The target was an anti-sigma factor antagonist with this sequence: MIEFESRTTDEGVAVVRPAGRLNMVAAPRLRELLRDVVDGGTTCVVVDLSATDFIDSSGLGALIAGLKAARQAGGDLRIAQPTEQVETVLALTNLNRVLRTHDSVDAAFDGR

The starting binder was this nanobody, numbered sequentially along its chain: EVQLVESGGGVVQPGRSLRLSCAASGFTISSAWMHWVRQAPGKGLEWIGNIWPQGLINYNPSLKSLVTISRDDSTNTLYLQMNSLRAEDTAIYYCARTYFTDNGDDFNEYWGKGTLVTVSS

This is the structural model for those sequences.
Amino acid sequence: MIEFESRTTDEGVAVVRPAGRLNMVAAPRLRELLRDVVDGGTTCVVVDLSATDFIDSSGLGALIAGLKAARQAGGDLRIAQPTEQVETVLALTNLNRVLRTHDSVDAAFDGR
Amino acid sequence: EVQLVESGGGVVQPGRSLRLSCAASGFTISSAWMHWVRQAPGKGLEWIGNIWPQGLINYNPSLKSLVTISRDDSTNTLYLQMNSLRAEDTAIYYCARTYFTDNGDDFNEYWGKGTLVTVSS
Repeated sequence: MIEFESRTTDEGVAVVRPAGRLNMVAAPRLRELLRDVVDGGTTCVVVDLSATDFIDSSGLGALIAGLKAARQAGGDLRIAQPTEQVETVLALTNLNRVLRTHDSVDAAFDGR
Repeated sequence: EVQLVESGGGVVQPGRSLRLSCAASGFTISSAWMHWVRQAPGKGLEWIGNIWPQGLINYNPSLKSLVTISRDDSTNTLYLQMNSLRAEDTAIYYCARTYFTDNGDDFNEYWGKGTLVTVSS
């Protein structure tokens, strides 16, 4: 059981916040949401993982797909506020080199 | 050719235990993330848990006291042990494989056909 919150900041950055567990069942919905955000014209995306208490390969796959879509559209996808479990999984998969993390949502695109 | 074949389903009385098997072929089972997922009649999919290539196991918190996932690398088989079965555990049980492509920019998943477990008093 996972929920998604989505908003766009005044600076034109999409903020997507999954609340729950990003496993094989939940990840397709995140992938679709990120695709829809980028296709709708918002190409700078922050995924706020502060409420994501679990991620596996399926969740990471959704994030990579969103990153690809955002970059192909001229933007980027960045991670904010990962939990300890999420940070561990990113490090063990070496995807922390691809999916850069930030301490806060507001700071993710400050230096562009 | 990748194949995942689940077995061990059937009719079982409440309170009993059951072990499901997933025989993998076309790849080495320890090279991928392996998952168990179930779908009760008329309901959505429910993730049960997975096992990492190196053996780390993760469970759905609401099920972790009732299930055990294990993997036998010598037989290339994934297992799901289920205990204290209830009528609400009636579902089709699927095993699934996920992996990233070599360059890390694409994600793939493969599902078995499932095995039906019916918990009936």

All structures and binding effects described here were computed, and experiments would be needed to confirm them.

Trial 1 made the mutation E109F in the binder's CDR3, and predicted affinity decreased. E109 had rested against M24, in a loop of the target. A phenylalanine might seem a natural partner for methionine, but the variant could not be placed reliably on the target, so the reason for the loss remained unclear. The starting design stayed the current lead.

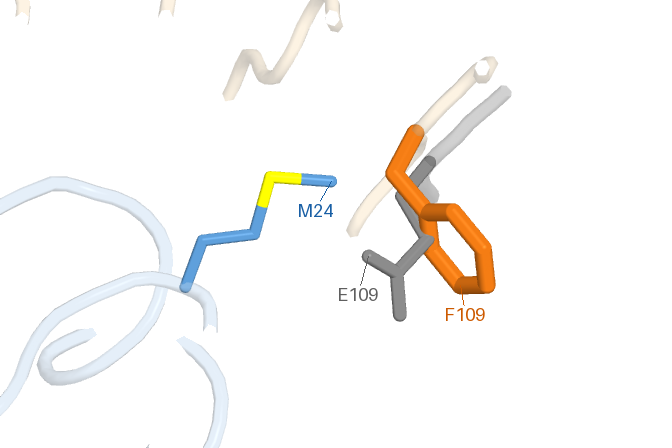
E109F is shown beside target M24, with the old side chain in gray, the new one in orange and the target in blue. Only one of the repeated predictions is pictured each time, with dashes for its possible hydrogen bonds; only those that persist from model to model count as bonds in the text.

Trial 2 combined N58D and Y59E in CDR2, and the variant ranked higher, becoming the current lead. Binder position 58 lay against target F54 both before and after, while position 59 continued only to graze target R21. The added negative charge may have suited the neighborhood of that arginine, but no new contact explained the gain, and neither mutation could be credited alone.

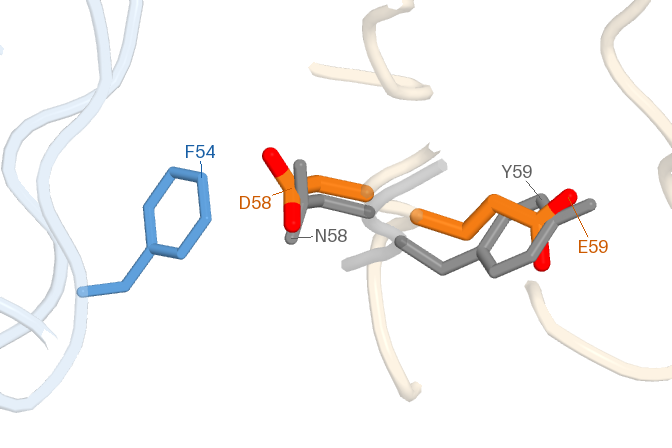
N58D and Y59E are shown with target F54.

Trial 3 paired A96V with F107Q in CDR3, and predicted affinity decreased sharply. Binder A96 had touched target M24, and the F107 ring had covered target S58 and G61, small residues on a helix. No reliable complex emerged for the variant. Valine may have crowded the methionine, or glutamine may have been a poor substitute for a flat ring, but the trial could not separate these possibilities.

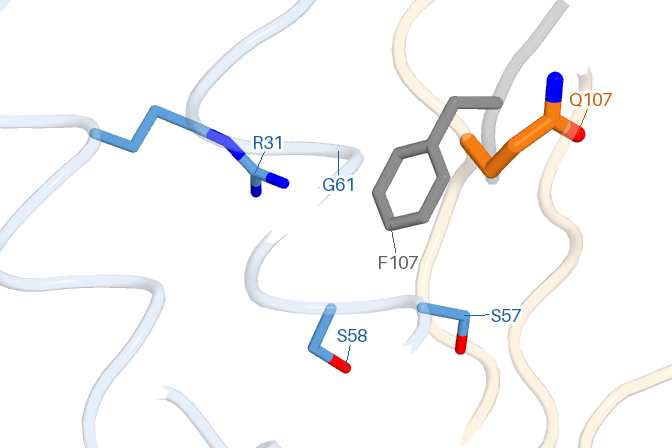
F107Q is laid onto the earlier design's pose, with target R31, S57, S58 and G61.

Trial 4 tested H35Y in CDR1, which ranked far lower than the current lead. The histidine had packed against target M24. Tyrosine kept that contact, reached target D56 and formed hydrogen bonds to D56, S57 and the backbone of S57 and S58. These richer contacts did not explain the result. The larger ring may have been hard to accommodate, and a buried hydrogen bond does not always repay the cost of removing water from its partners.

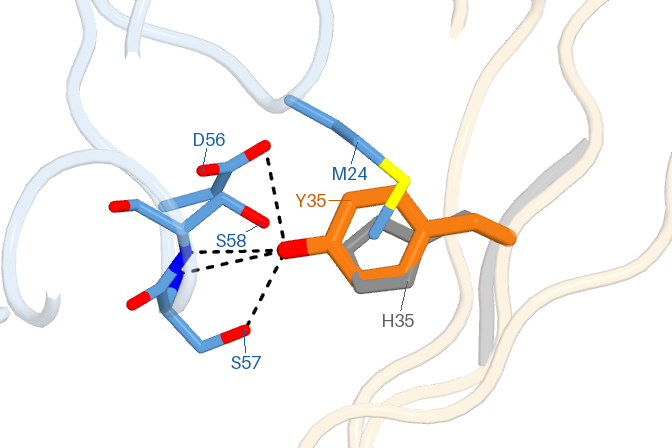
H35Y is shown among target M24, D56, S57 and S58.

Trial 5 introduced D105W in CDR3, and predicted affinity increased. With aspartate, this position had offered only a backbone hydrogen bond to target K68. Tryptophan preserved that bond and also lay against target L67, K68 and V98. Its broad ring probably suited this helical surface because leucine, valine and the hydrocarbon stem of lysine are all nonpolar. The current lead now carried W105 along with D58 and E59.

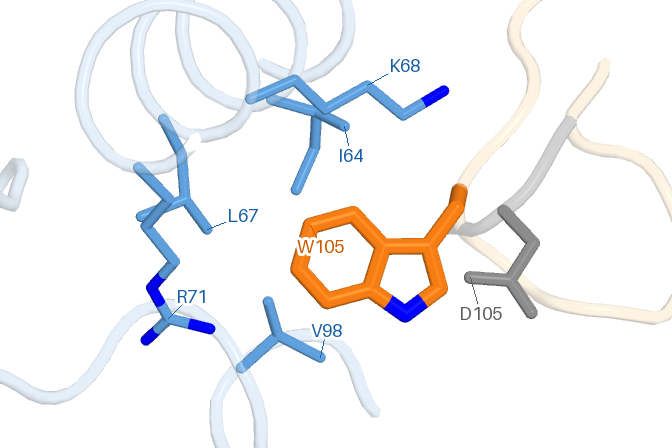
D105W is shown with target I64, L67, K68, R71 and V98.

Trial 6 combined W52N in CDR2 with the reversion W105D, and the design ranked lower. Binder W52 had covered target V89 and L92, whereas asparagine only brushed L92. D105 kept the backbone hydrogen bond but gave up the packing on target L67, K68 and V98. New contacts from binder W33 to target V89 and from binder D58 to target R21, the latter a salt bridge, did not compensate. Lost nonpolar contact was the likely cause, though the share due to W52N was unknown.

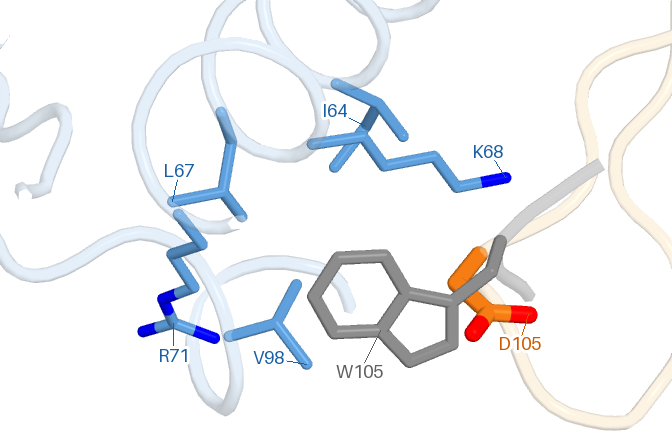
W105D is shown with target I64, L67, K68, R71 and V98.

In trial 7, D58E in CDR2 and G104D in CDR3 together decreased predicted affinity. The longer acid at binder position 58 still met target F54. G104 had scarcely reached target L95, and its replacement made a backbone hydrogen bond to target K68, while binder W105 traded its contact with target L67 for L95. A charge beside this nonpolar patch may have been unfavorable, but D58E could also have contributed.

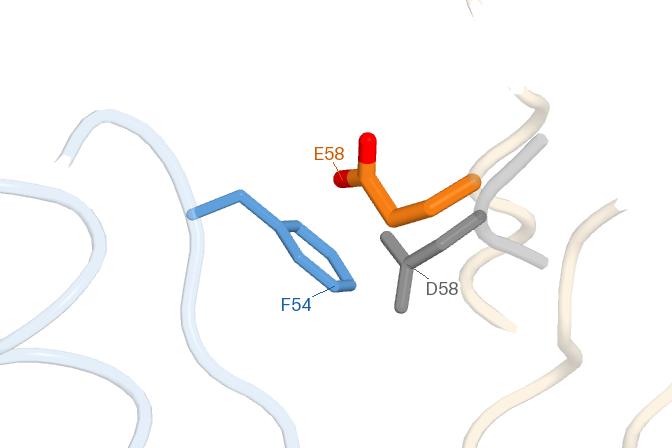
D58E is shown next to target F54.

Trial 8 brought together W33S in CDR1 and N50Y in CDR2, and the pair ranked lower. Binder W33 had leaned on target S57, which the small serine hardly reached. Tyrosine at position 50 touched target D56 but lacked the hydrogen bond that asparagine had made to it. Either loss could have mattered, and added packing of binder W47 on target R21 and binder F100 on target I64 did not rescue the design.

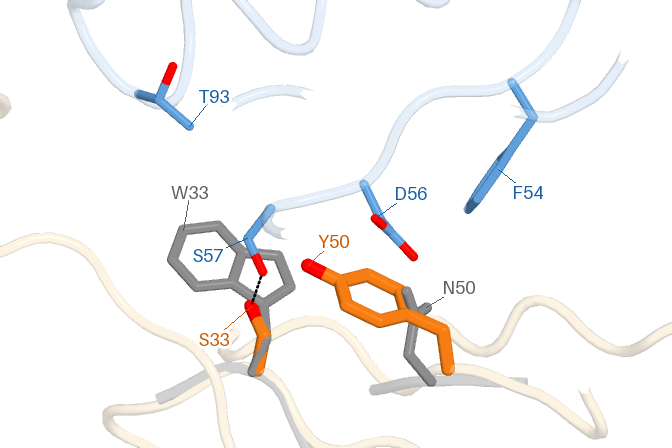
N50Y and W33S are shown with target F54, D56, S57 and T93.

Trial 9 made N50G in CDR2 and D106E in CDR3, and predicted affinity decreased. Glycine left binder position 50 without its hydrogen bond to target D56 or any other lasting contact, whereas E106 maintained the salt bridge to target K68. Elsewhere, binder W52, Q54 and D58 picked up contacts with target F54, L92 and R21, respectively. Removing the asparagine side chain seemed the likelier cause, although it was not tested alone.

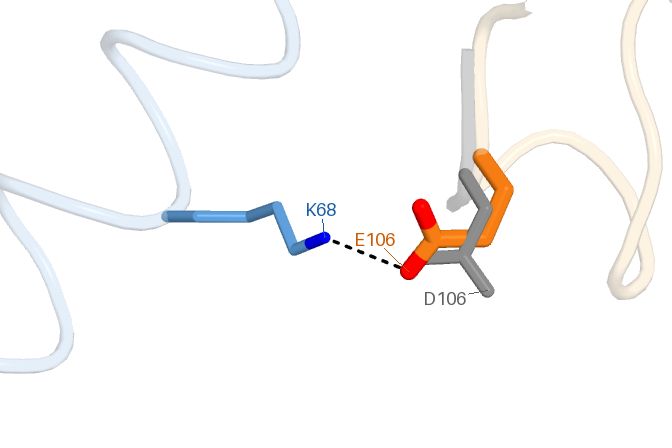
D106E is shown with target K68.

Trial 10 tried H35T in CDR1, and the variant ranked far lower. Histidine had sat against target M24, and with threonine no dependable binding geometry was found. Since both the larger tyrosine and the smaller, branched threonine had fared very poorly, this site appeared to favor the particular size and shape of histidine.

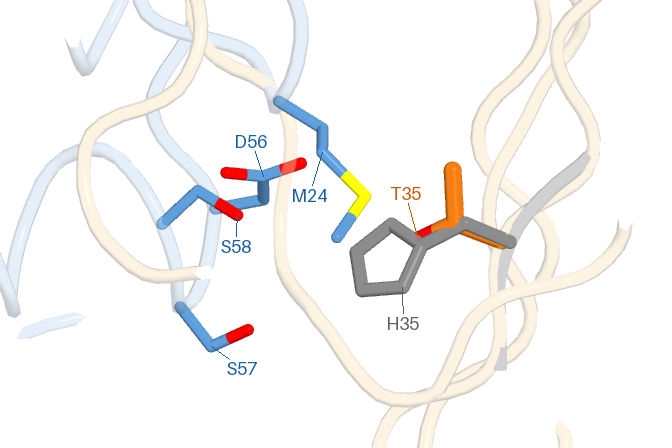
H35T is laid onto the earlier design's pose, with target M24, D56, S57 and S58.

With G104L in CDR3, trial 11 increased predicted affinity. Where glycine had only skimmed target L95, leucine nestled against N94, L95 and V98, plausibly extending the nonpolar contact made by neighboring binder W105. Binder W52 also gained contact with target T93. The hydrogen bond from binder N50 to target D56 disappeared, which suggested that this bond was not indispensable. L104 was carried forward in the current lead.

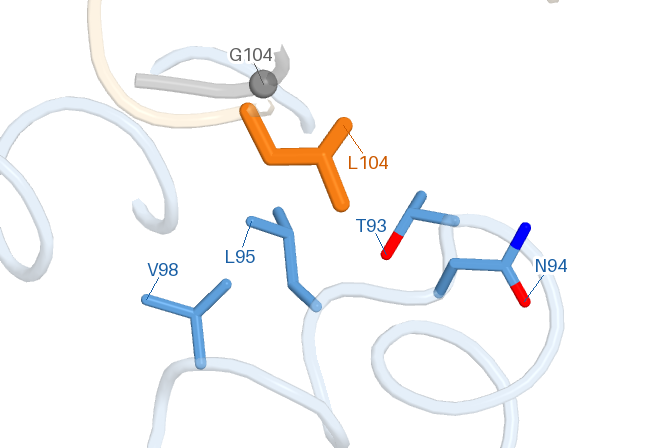
G104L is shown with target T93, N94, L95 and V98.

Trial 12 exchanged one aromatic residue for another through W33Y in CDR1, and it ranked lower. Tryptophan had spanned target S57 and T93 in the current lead, while tyrosine met only S57. The broader double ring probably filled this space better, a reading also consistent with the earlier variant that contained serine here.

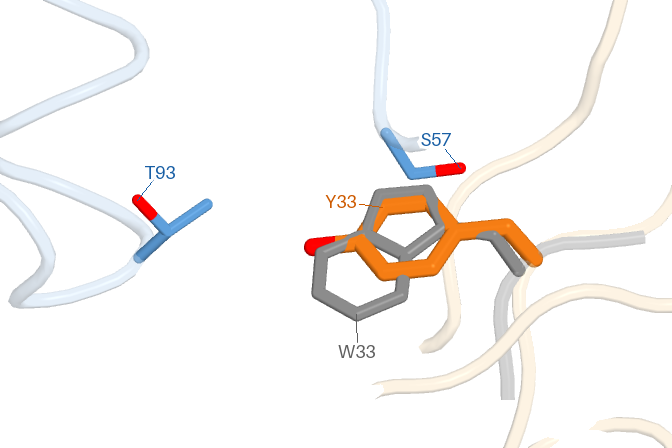
W33Y is shown with target S57 and T93.

Trial 13 made F107Y in CDR3, and predicted affinity was essentially unchanged. Both rings lay over target S57, S58 and G61, so the extra hydroxyl appeared to be tolerated without clear benefit. Binder N50 recovered its hydrogen bond to target D56, while binder W33 and W52 lost contact with target T93. The current lead kept F107.

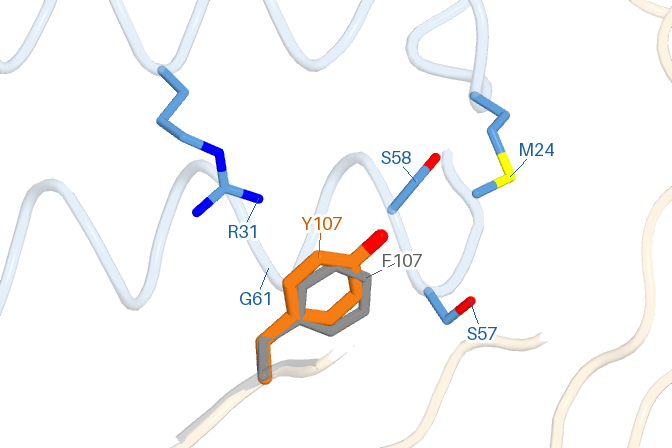
F107Y is shown with target M24, R31, S57, S58 and G61.

Trial 14 introduced T98D in CDR3 and brought a large decrease in predicted affinity. Threonine had formed a hydrogen bond to target S57, and the aspartate variant gave no trustworthy model of the complex. A threonine hydroxyl can donate a hydrogen bond, whereas a charged aspartate side chain can only accept and is costly to bury. Either difference might have accounted for the drop.

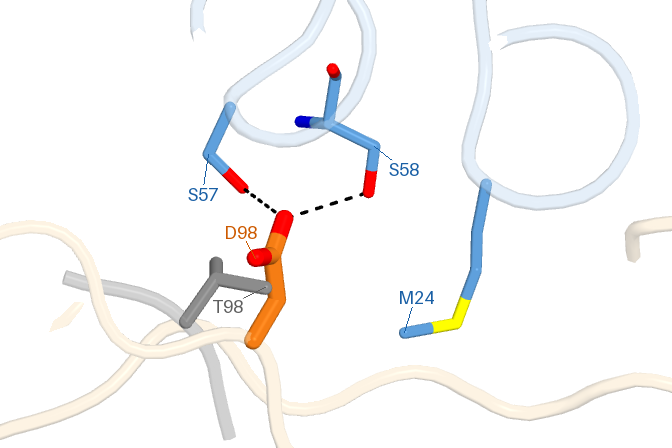
T98D is shown with target M24, S57 and S58.

Trial 15 combined L56R in CDR2 with T101S, F107Y and N108D in CDR3, and the set ranked higher. Binder R56 lightly touched target T88 and L92, where leucine had made no lasting contact. Positions 101 and 108 had no steady target partner before or after, and Y107 stayed on target S58 and G61 but no longer met S57. Binder N50 regained its hydrogen bond to target D56, while binder W33 and W105 lost contact with target T93 and R71, respectively. These shifts offered no clear explanation. F107Y alone had been neutral, so the gain presumably involved the other mutations or their combination. All four entered the current lead.

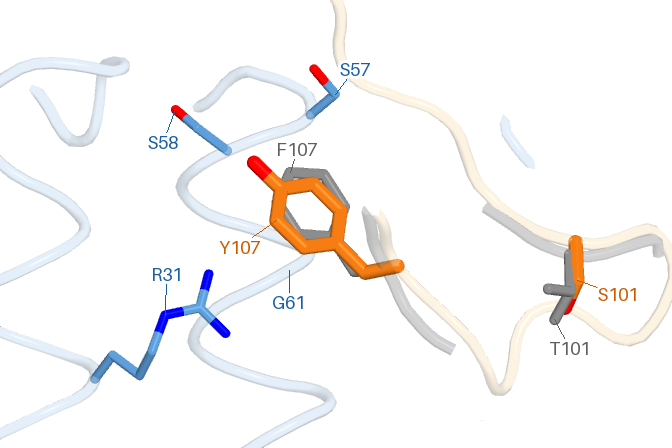
F107Y and T101S are shown with target R31, S57, S58 and G61.

In trial 16, F100T in CDR3 decreased predicted affinity steeply. The phenylalanine had sat among target S57, L60, G61 and L95, and threonine held on to none of them. The losses spread: binder H35 lost a hydrogen bond to target S57, and binder W52 and L104 parted from target T93 and N94, respectively. The ring therefore seemed to serve as an anchor that also kept its neighbors in position.

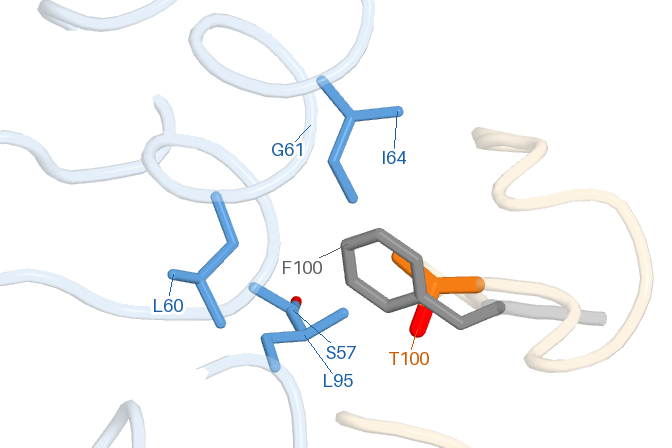
F100T is shown with target S57, L60, G61, I64 and L95.

Trial 17 made R56N in CDR2 together with A96L, F100W and Y107A in CDR3, and the design ranked far lower. Binder R56 had been marginal, but A96 had contacted target M24, F100 had occupied the site around target L60 and L95, and Y107 had covered target S58 and G61. The variant could not be positioned with confidence. Enlarging two contact residues while removing a ring may have spoiled the fit, though no single mutation could be blamed.

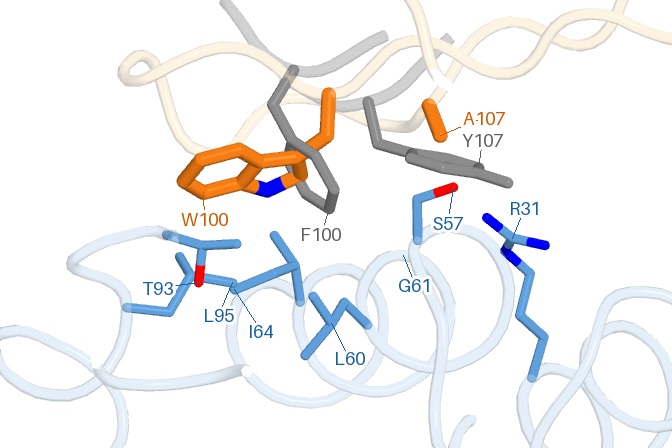
F100W and Y107A are shown with target R31, S57, L60, G61, I64, T93 and L95.

Trial 18 applied the CDR3 reversions W105D and Y107F, and predicted affinity decreased. Aspartate only grazed target K68, losing both the backbone hydrogen bond and the packing on L67, K68 and V98. F107 still covered target S58 and G61 and regained S57. Because the two rings at position 107 had earlier ranked alike, removal of the tryptophan was the probable cause.

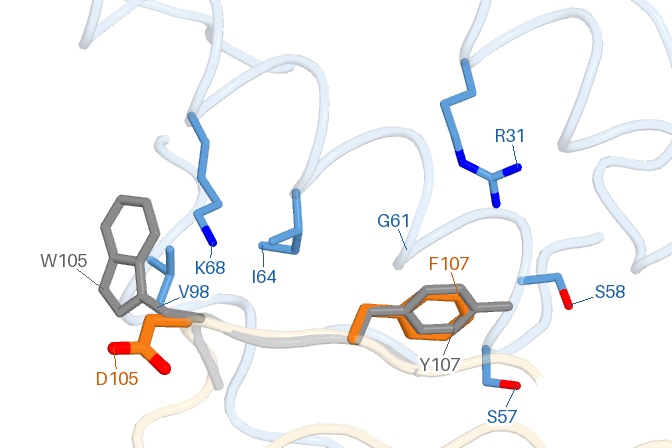
Y107F and W105D are shown with target R31, S57, S58, G61, I64, K68 and V98.

The best design overall came from trial 15 and carried L56R, N58D, Y59E, T101S, G104L, D105W, F107Y and N108D. It ranked far higher than the starting nanobody, and its interface was predicted with confidence.

Its sequence was: EVQLVESGGGVVQPGRSLRLSCAASGFTISSAWMHWVRQAPGKGLEWIGNIWPQGRIDENPSLKSLVTISRDDSTNTLYLQMNSLRAEDTAIYYCARTYFSDNLWDYDEYWGKGTLVTVSS

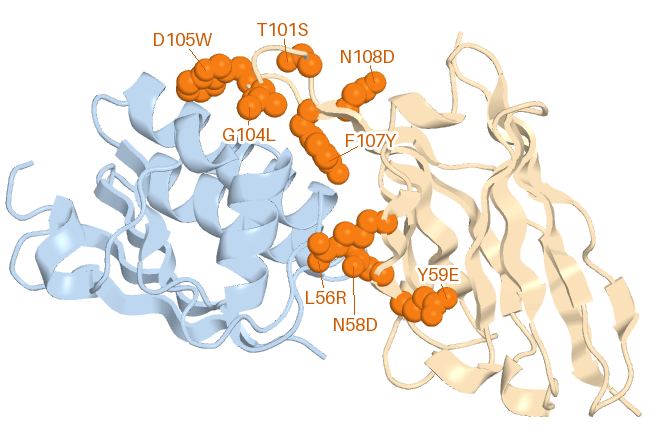
The whole final complex is shown with the target in pale blue, the binder in pale orange and the side chains that differ from the start as orange spheres.

Against this target, the predictions favored a CDR3 that covered the helical surface with nonpolar side chains. That meant phenylalanine at binder position 100 against target L60, G61 and L95, leucine at 104 against N94, L95 and V98, and tryptophan at 105 against L67, K68 and V98. Each of these choices was supported by a single mutation. Either phenylalanine or tyrosine served at 107, over target S58 and G61, and an acid at 106 paired with target K68.

Around target M24, D56 and S57, the predictions favored keeping the binder's original W33, H35 and T98. They probably also favored a small A96 and a polar N50 there, and a bulky W52 on target V89 and L92, although those were changed only in combinations. Framework residues L45, W47 and W111 lay against the target loop from N23 to V25 but were never varied. The acidic pair at binder positions 58 and 59 was favored as a unit, as was the set containing R56, S101, Y107 and D108.

The predictions disfavored shrinking the aromatic residues at binder positions 33, 100 and 105, putting tyrosine or threonine at 35, aspartate at 98, or phenylalanine at 109. Extra hydrogen bonds did not guarantee a higher rank. The increases in predicted affinity that could be traced to one mutation came from adding nonpolar contact around target V98 while leaving the binder's central side chains in place.